Reading a nanobody interface on a response regulator

A phenylalanine on a helix of the target touches more of this binder than any other target residue does, and much of what follows turns on what surrounds it. The target is a response regulator transcription factor from Pseudomonadota, a bacterial protein of the kind that turns a signal into a change in gene expression. The binder is a nanobody, a single antibody domain that here makes contact through its three variable loops (CDR1, CDR2 and CDR3) and part of its framework. All the structures, and every effect on binding described here, come from a structure prediction model, not from a laboratory test.

Target sequence: MLRILLVEDEPDIAFVASVALEDAGYHVTLASDGKEGLEMALQDQPELVLTDFMMPRLTGLEMIARLRDAGFHNPVVLATSVPEVSLPPLRPHYDAYLAKPYSIAQLLCTVGAFHVPPDVRSP
Starting nanobody: QVQLQESGGGLVQAGGSLRLSCAASGTIFPDSYMGWYRQAPGKEREFVAAINSGGYAGYADSVKGRFTISRDNAKNTVYLQMNSLKPEDTAVYYCAVLERKSRRGSNKTYWGQGTQVTVSS

Residues are numbered sequentially along each chain, so the nanobody numbers do not follow an antibody scheme. The phenylalanine is target Phe15. In the starting design it meets binder Tyr33, Tyr37, Ala50, Ala96 and Leu98. Around it lie apolar target residues, Pro11, Val19 and Leu30, and a scatter of acidic ones, Asp12, Glu22, Glu36 and Asp44. Target Val28 and Thr29 form a strand edge beside CDR3. Each step below changes the baseline, meaning the best design so far, and a step's substitutions are kept only if the prediction improves.

Step 1. The substitutions are p.Gly35Tyr + p.Arg104Ser, and together they are predicted to be strongly deleterious, so the baseline stays. In the baseline, Gly35 in CDR1 lies lightly against target Phe15, while Arg104 in CDR3 forms a salt bridge with target Asp44. The model finds no reliable placement for the variant, so its new contacts cannot be read. One likely factor is that serine has no charge with which to hold Asp44, but the bulk added at position 35 may matter as much.

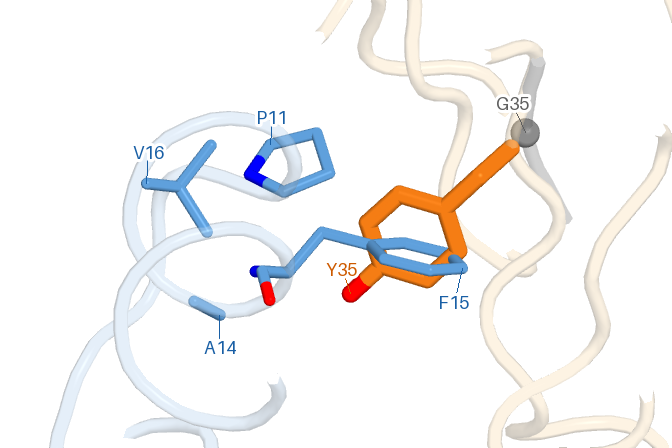
p.Gly35Tyr near target Pro11, Ala14, Phe15 and Val16, with the old side chain in gray, the new one in orange and the target's residues in blue. Throughout, dashed lines are the polar contacts of just the one model drawn; the text counts only contacts that most of the models share.

Step 2. Next come p.Lys108Arg + p.Thr109Phe. Predicted affinity decreases, and the baseline is unchanged. Both positions are in CDR3 near target Glu22: Lys108 only grazes it, whereas Thr109 hydrogen-bonds to it. Phe109 instead lies against Ser18, Val19 and Glu22, Arg108 has no lasting contact, and nearby Asn107 loses its backbone pairing with target Val28. A plausible reason is that a phenyl ring cannot replace a hydrogen bond to an acidic residue.

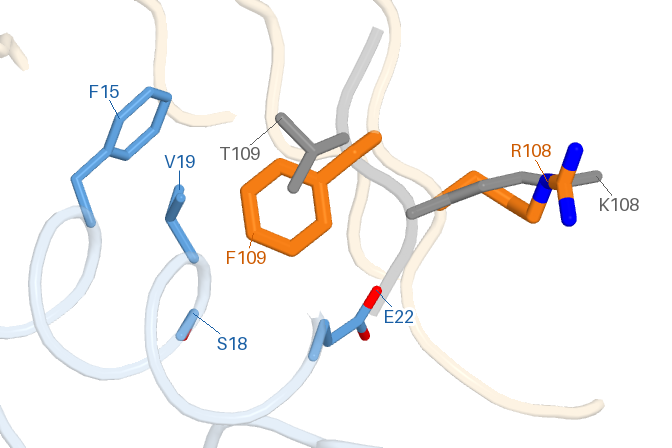
p.Thr109Phe and p.Lys108Arg beside target Phe15, Ser18, Val19 and Glu22.

Step 3. With p.Tyr33Arg + p.Met34Tyr + p.Arg100Leu, predicted affinity is much lower, and the baseline stands. Tyr33 in CDR1 rests on target Pro11, Phe15 and Leu30; its neighbor Met34 makes only slight contact with Phe15. Arg100 in CDR3 covers Leu30 and forms a salt bridge with Glu36. No trustworthy pose emerges for the variant. The trio probably puts charge where the target is apolar and removes it where the target is acidic, though the three effects cannot be separated.

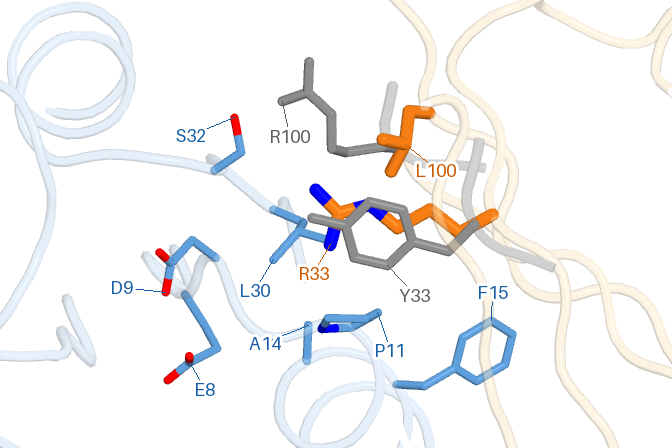
p.Tyr33Arg and p.Arg100Leu among target Glu8, Asp9, Pro11, Ala14, Phe15, Leu30 and Ser32.

Step 4. The pair p.Gly58Ala + p.Leu98Gln has a strongly negative predicted effect and is not kept. Gly58 in CDR2 lightly meets target Pro11 and Asp12, and Leu98 in CDR3 sits against Phe15 and Ser18. Again the model gives no dependable placement, so there are no new contacts to compare. Glutamine is polar, which probably suits the face of Phe15 less well than leucine does; the share owed to Ala58 is unknown.

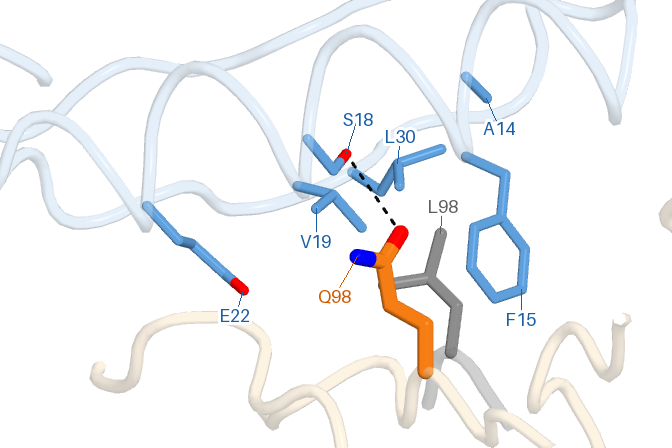
p.Leu98Gln facing target Ala14, Phe15, Ser18, Val19, Glu22 and Leu30.

Step 5. Here the substitutions are p.Tyr56Ser + p.Ser106Glu, and they are predicted to be beneficial. Both are carried forward into a new baseline. Position 56 in CDR2 has only a light contact with target Pro11, before and after. Position 106 in CDR3 goes from slight contact with His27, Val28 and Thr29 to slight contact with His27 alone. These contacts do not explain the gain. An acidic side chain near a histidine is a reasonable pairing, but that is only a suggestion.

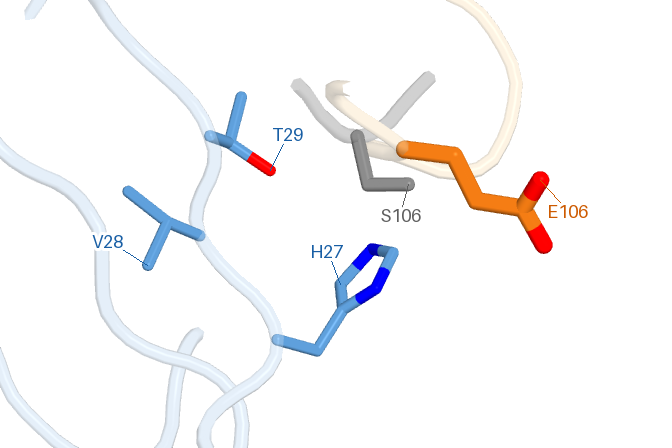
p.Ser106Glu near target His27, Val28 and Thr29.

Step 6. On this baseline, p.Ile51Phe + p.Lys108Arg is predicted to be strongly deleterious, and neither substitution is kept. Ile51 in CDR2 touches target Pro11 lightly, and so does Phe51. Lys108 loses its faint contact with Glu22 on becoming arginine. Framework Phe47 even gains a contact with Phe15. So small a set of changes does not account for so large a drop, and the cause stays open.

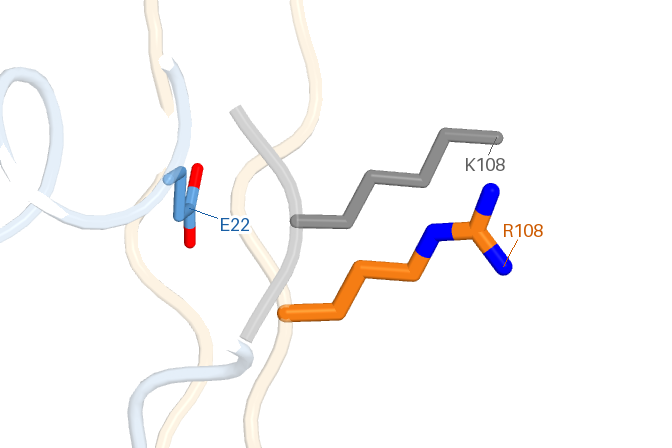
p.Lys108Arg beside target Glu22.

Step 7. Three substitutions, p.Gly58Ala + p.Tyr59Trp + p.Leu98Val, come together, and predicted affinity decreases. The baseline holds. Ala58 now rests against target Asp12, while Trp59 loses the light touch that Tyr59 had there. Val98 still meets Phe15 but no longer Ser18, and Phe47 again gains Phe15. Valine is shorter than leucine, which may explain the lost reach at position 98, though the blame cannot be assigned to one of the three.

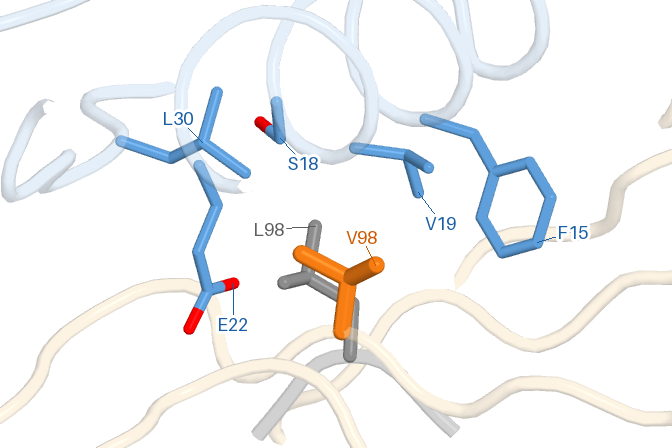
p.Leu98Val facing target Phe15, Ser18, Val19, Glu22 and Leu30.

Step 8. The substitutions p.Glu106Ser + p.Thr109Arg, the first of which undoes half of step 5, give a much lower predicted affinity and are dropped. Arg109 forms a salt bridge with target Glu22 and lies against Val19, yet the binder as a whole shifts. Ser106 has no steady partner, and Leu98 loses Ser18. The long arginine may be too large for threonine's place, so that a new charge pair comes at the cost of the surrounding fit.

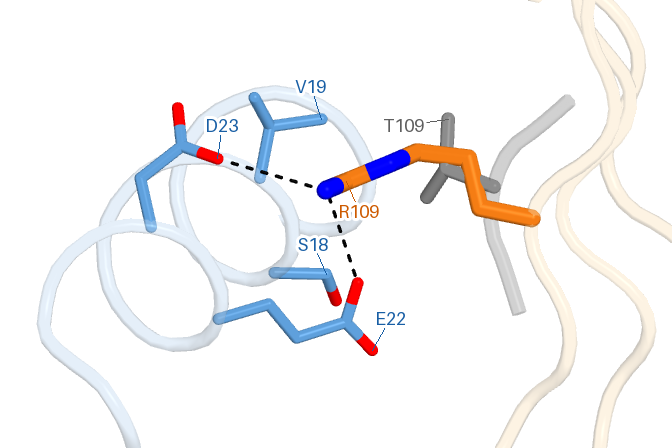
p.Thr109Arg among target Ser18, Val19, Glu22 and Asp23.

Step 9. For p.Ile51Asp + p.Gly105Tyr the predicted effect is strongly negative, and the baseline remains. Asp51 keeps only the faint contact with target Pro11 that isoleucine had. In CDR3, the backbone of Gly105 hydrogen-bonds to His27, and with Tyr105 that bond is gone and nothing steady replaces it. Ser56 does settle against Pro11. A large side chain where glycine has none may keep the loop's backbone away from the target.

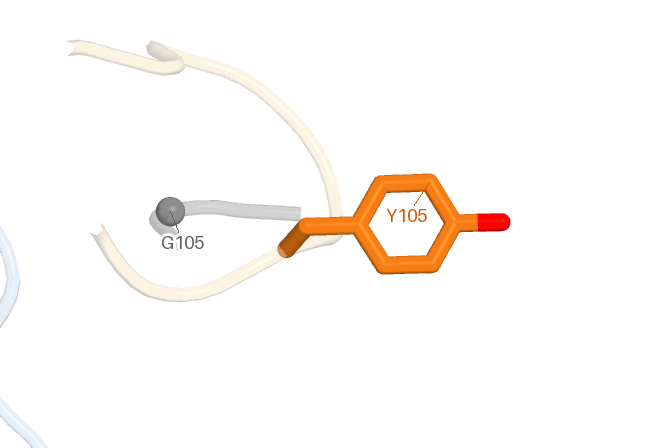
p.Gly105Tyr, with the old binder laid onto the new pose and no target residue close enough to be drawn.

Step 10. Two CDR2 substitutions, p.Ile51Leu + p.Gly58Asp, are predicted to be strongly deleterious, so they are set aside. Ile51 touches target Pro11 lightly, and Gly58 does the same to Pro11 and Asp12. The model settles on no reliable pose for the variant. Asp58 would bring a negative charge close to the negative charge of target Asp12, and that repulsion is a likely contributor, although Leu51 changes at the same time.

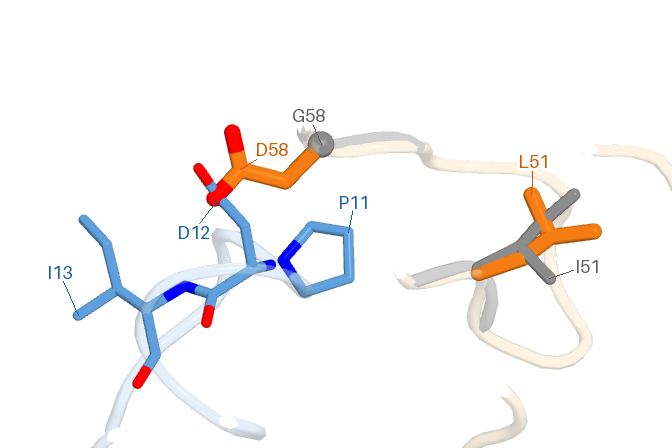
p.Gly58Asp and p.Ile51Leu near target Pro11, Asp12 and Ile13.

Step 11. With p.Gly58Ala + p.Arg100Gln, predicted affinity falls sharply and the baseline stays in place. Ala58 gains a firmer contact with target Asp12, as it does in step 7, and Leu98 gains Leu30. Gln100 still covers Leu30 but loses the salt bridge that Arg100 makes with Glu36. Glutamine carries no charge, so the loss of that pairing is a reasonable explanation, if not a proven one.

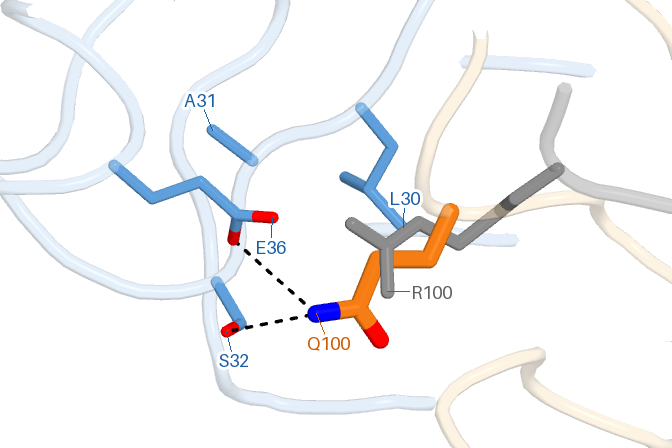
p.Arg100Gln among target Leu30, Ala31, Ser32 and Glu36.

Step 12. The CDR3 pair p.Lys101Ile + p.Asn107Val is predicted to be beneficial, and both substitutions join the baseline. Position 101 has no steady target contact either way. Asn107 uses its side chain to hydrogen-bond to the backbone of target Val28; Val107 pairs with Val28 backbone to backbone and also covers Leu30. Elsewhere, Arg104 gains a salt bridge with Asp44, Gly105 a backbone pairing with Leu30, and Glu106 a hydrogen bond to His27, while Arg100 gives up its contact with Leu30. An apolar side chain probably suits Val28 and Leu30 better than a polar one.

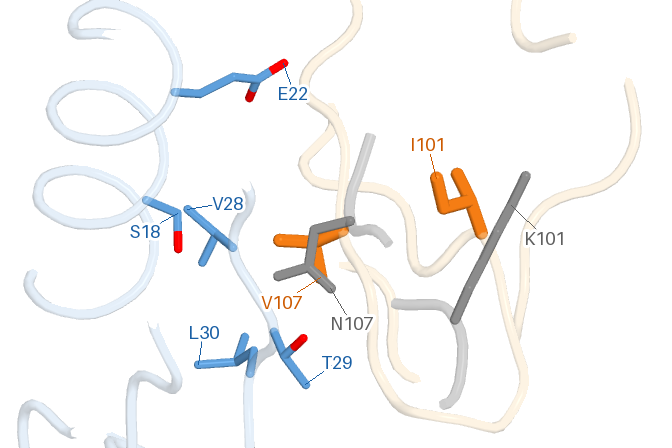
p.Asn107Val and p.Lys101Ile near target Ser18, Glu22, Val28, Thr29 and Leu30.

Step 13. The trio p.Met34Ile + p.Val107Ile + p.Thr109Asn has a strongly negative predicted effect, and none of it is kept. Position 34 still only skims target Phe15. Ile107 reaches Glu22, Val28 and Leu30 but loses the backbone pairing with Val28. Asn109 loses both hydrogen bonds to Glu22, one from the backbone and one from the side chain. Tyr37 also parts from Val19, and Glu106 from His27. Isoleucine is slightly larger than valine, which may be enough to disturb this stretch, but Asn109 could equally be responsible.

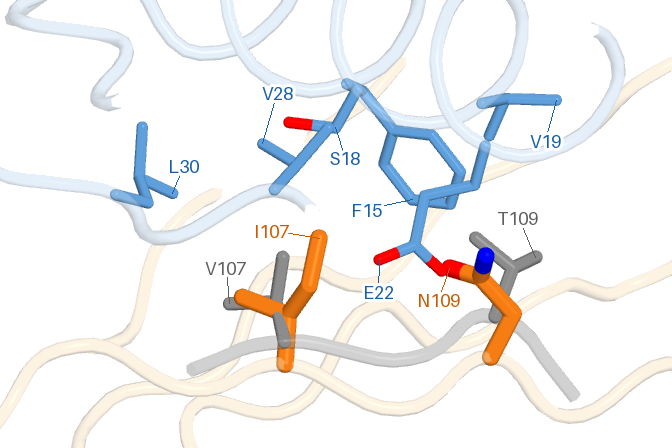
p.Val107Ile and p.Thr109Asn among target Phe15, Ser18, Val19, Glu22, Val28 and Leu30.

Step 14. Predicted affinity is lower with p.Val107Tyr + p.Lys108Arg, and the baseline does not change. Tyr107 stays against target Leu30 but loses Val28 entirely, both the side-chain contact and the backbone pairing. Arg108 brushes Glu22 just as lysine does, and Glu106 gains Thr29. Tyrosine's size is a likely reason that the loop no longer pairs with the strand.

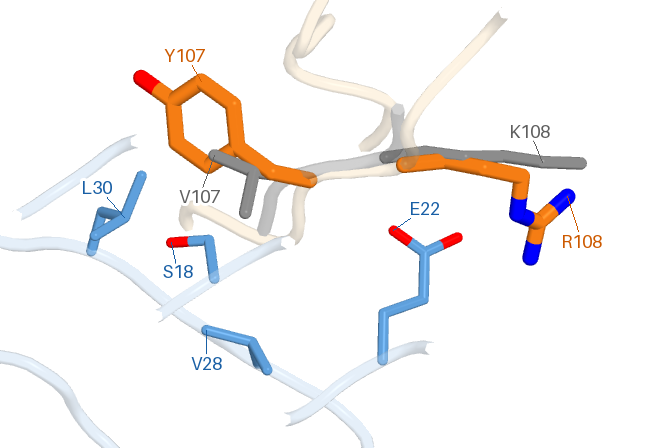
p.Val107Tyr and p.Lys108Arg near target Ser18, Glu22, Val28 and Leu30.

Step 15. The substitutions p.Tyr33Val + p.Tyr59Met are predicted to be neutral, and the baseline is retained. Tyr33 covers target Pro11, Ala14, Phe15 and Leu30; the smaller Val33 keeps only Pro11 and Phe15. Met59 grazes Asp12 as tyrosine does. Phe47 gains Phe15, and Asn52 and Ser56 both gain Pro11, but Glu106 loses His27. Gains and losses may simply offset each other.

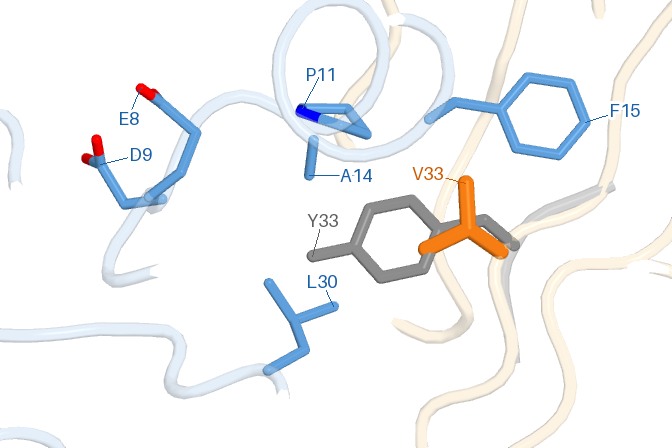
p.Tyr33Val among target Glu8, Asp9, Pro11, Ala14, Phe15 and Leu30.

Step 16. In CDR1, p.Tyr33Trp + p.Gly35Arg gives a much lower predicted affinity, and the baseline is kept. Tyr33 has the broad apolar contacts described in step 15, and Gly35 only a slight one with target Phe15. The model offers no dependable pose. Both new side chains are larger than the old ones, so crowding near Phe15 is a fair guess, without telling which of them does the harm.

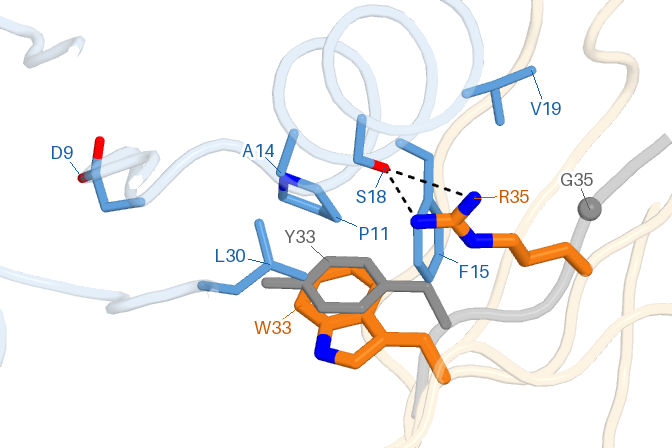
p.Tyr33Trp and p.Gly35Arg near target Asp9, Pro11, Ala14, Phe15, Ser18, Val19 and Leu30.

Step 17. Now p.Tyr33Val + p.Val107Trp + p.Thr109Lys is predicted to be strongly deleterious, and the baseline stands. Val33 keeps target Pro11 and Phe15, as before. Trp107 moves onto Leu30 and Ser32 and loses Val28. Lys109 forms a salt bridge with Glu22 and a hydrogen bond to Ser18, but the backbone hydrogen bond to Glu22 is gone. Leu98 also loses Ser18. Since Val33 is part of a neutral pair in step 15, suspicion falls on the two CDR3 substitutions, where tryptophan's bulk may be one cause.

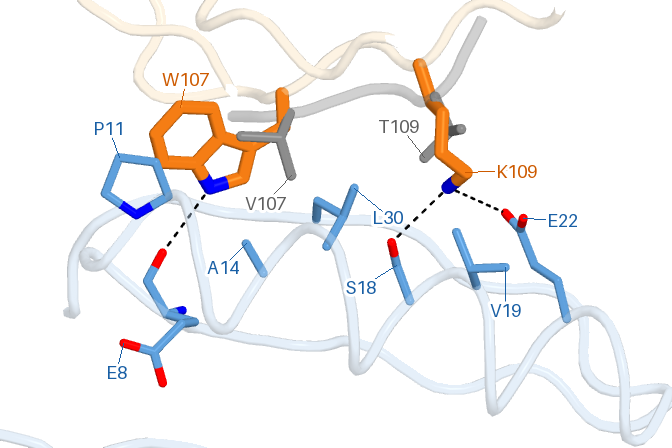
p.Val107Trp and p.Thr109Lys, with the old binder laid onto the new pose, near target Glu8, Pro11, Ala14, Ser18, Val19, Glu22 and Leu30.

Step 18. The substitutions p.Ser32Asn + p.Tyr33Ile + p.Glu99Asn are predicted to be beneficial, and all three enter the baseline. Positions 32 and 99 have no steady target contact before or after. Ile33 gives up target Ala14 and Leu30 but keeps Pro11 and Phe15, while Phe47 gains Phe15 and both Asn52 and Ser56 gain Pro11. Val33 brings the same gains in step 15, but there Glu106 loses His27, a contact that is kept here. That difference may matter, though the contacts do not show which of the three substitutions brings the improvement.

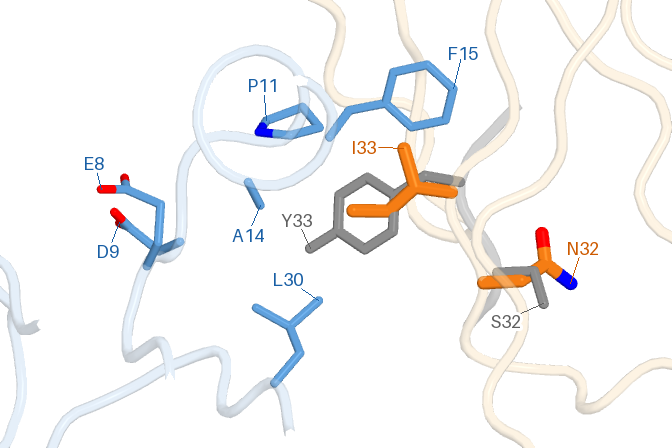
p.Tyr33Ile and p.Ser32Asn among target Glu8, Asp9, Pro11, Ala14, Phe15 and Leu30.

The baseline after step 18 is the best design overall. It differs from the start at positions 32, 33, 56, 99, 101, 106 and 107, its predicted affinity is much higher, and the model is confident of its interface.

Final nanobody: QVQLQESGGGLVQAGGSLRLSCAASGTIFPDNIMGWYRQAPGKEREFVAAINSGGSAGYADSVKGRFTISRDNAKNTVYLQMNSLKPEDTAVYYCAVLNRISRRGEVKTYWGQGTQVTVSS

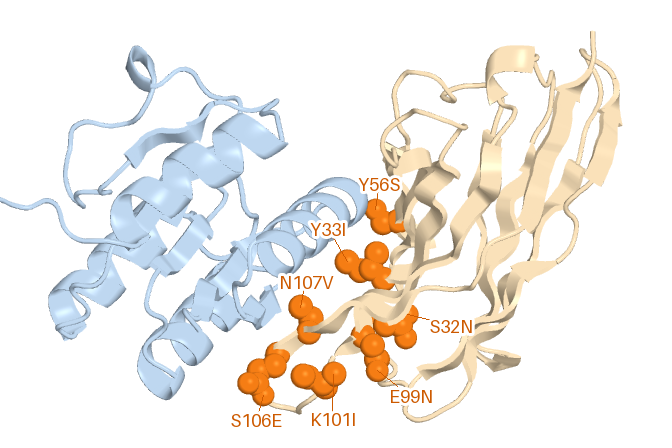
The whole final complex, with the target in pale blue, the binder in pale orange and the side chains that differ from the start as orange spheres.

What this target wants from a binder

Around target Phe15 and Pro11, the predictions favor apolar side chains of moderate size. At binder position 33, isoleucine is in the best design and valine is part of a neutral pair, while arginine and tryptophan appear only in variants with much lower predictions. Leucine is the best choice seen at position 98: glutamine and valine both come with losses, though never alone. Framework Tyr37, Phe47 and Trp111 add to this apolar surface and are never varied, so their value is inferred from contacts only.

Along the target's strand, position 107 favors valine, which pairs with Val28 and covers Leu30. Isoleucine, tyrosine and tryptophan all lose that pairing, and the groups containing them do worse. Gly105 also pairs through its backbone, and its one replacement, by tyrosine, belongs to a poor pair.

The acidic residues call for matched partners. Arg100 faces Glu36 and Arg104 faces Asp44, and each variant that removes one of these charges is predicted to be much worse. Charge alone is not enough, however: at position 109, threonine's hydrogen bonds to Glu22 are favored over arginine or lysine, which form salt bridges there, and over phenylalanine and asparagine. Glutamate at 106, near His27, is also favored, though it has never been tested alone.

What to avoid, on these predictions, is bulk at Gly35 and Gly105, any of the changes tried at Gly58 (alanine or aspartate), and replacement of Ile51, whose three substitutes all accompany large drops that its light contacts do not explain. Arginine at 108 brings no clear benefit in any combination. Because nearly every lesson rests on substitutions made together, the most useful next test is to make them one at a time.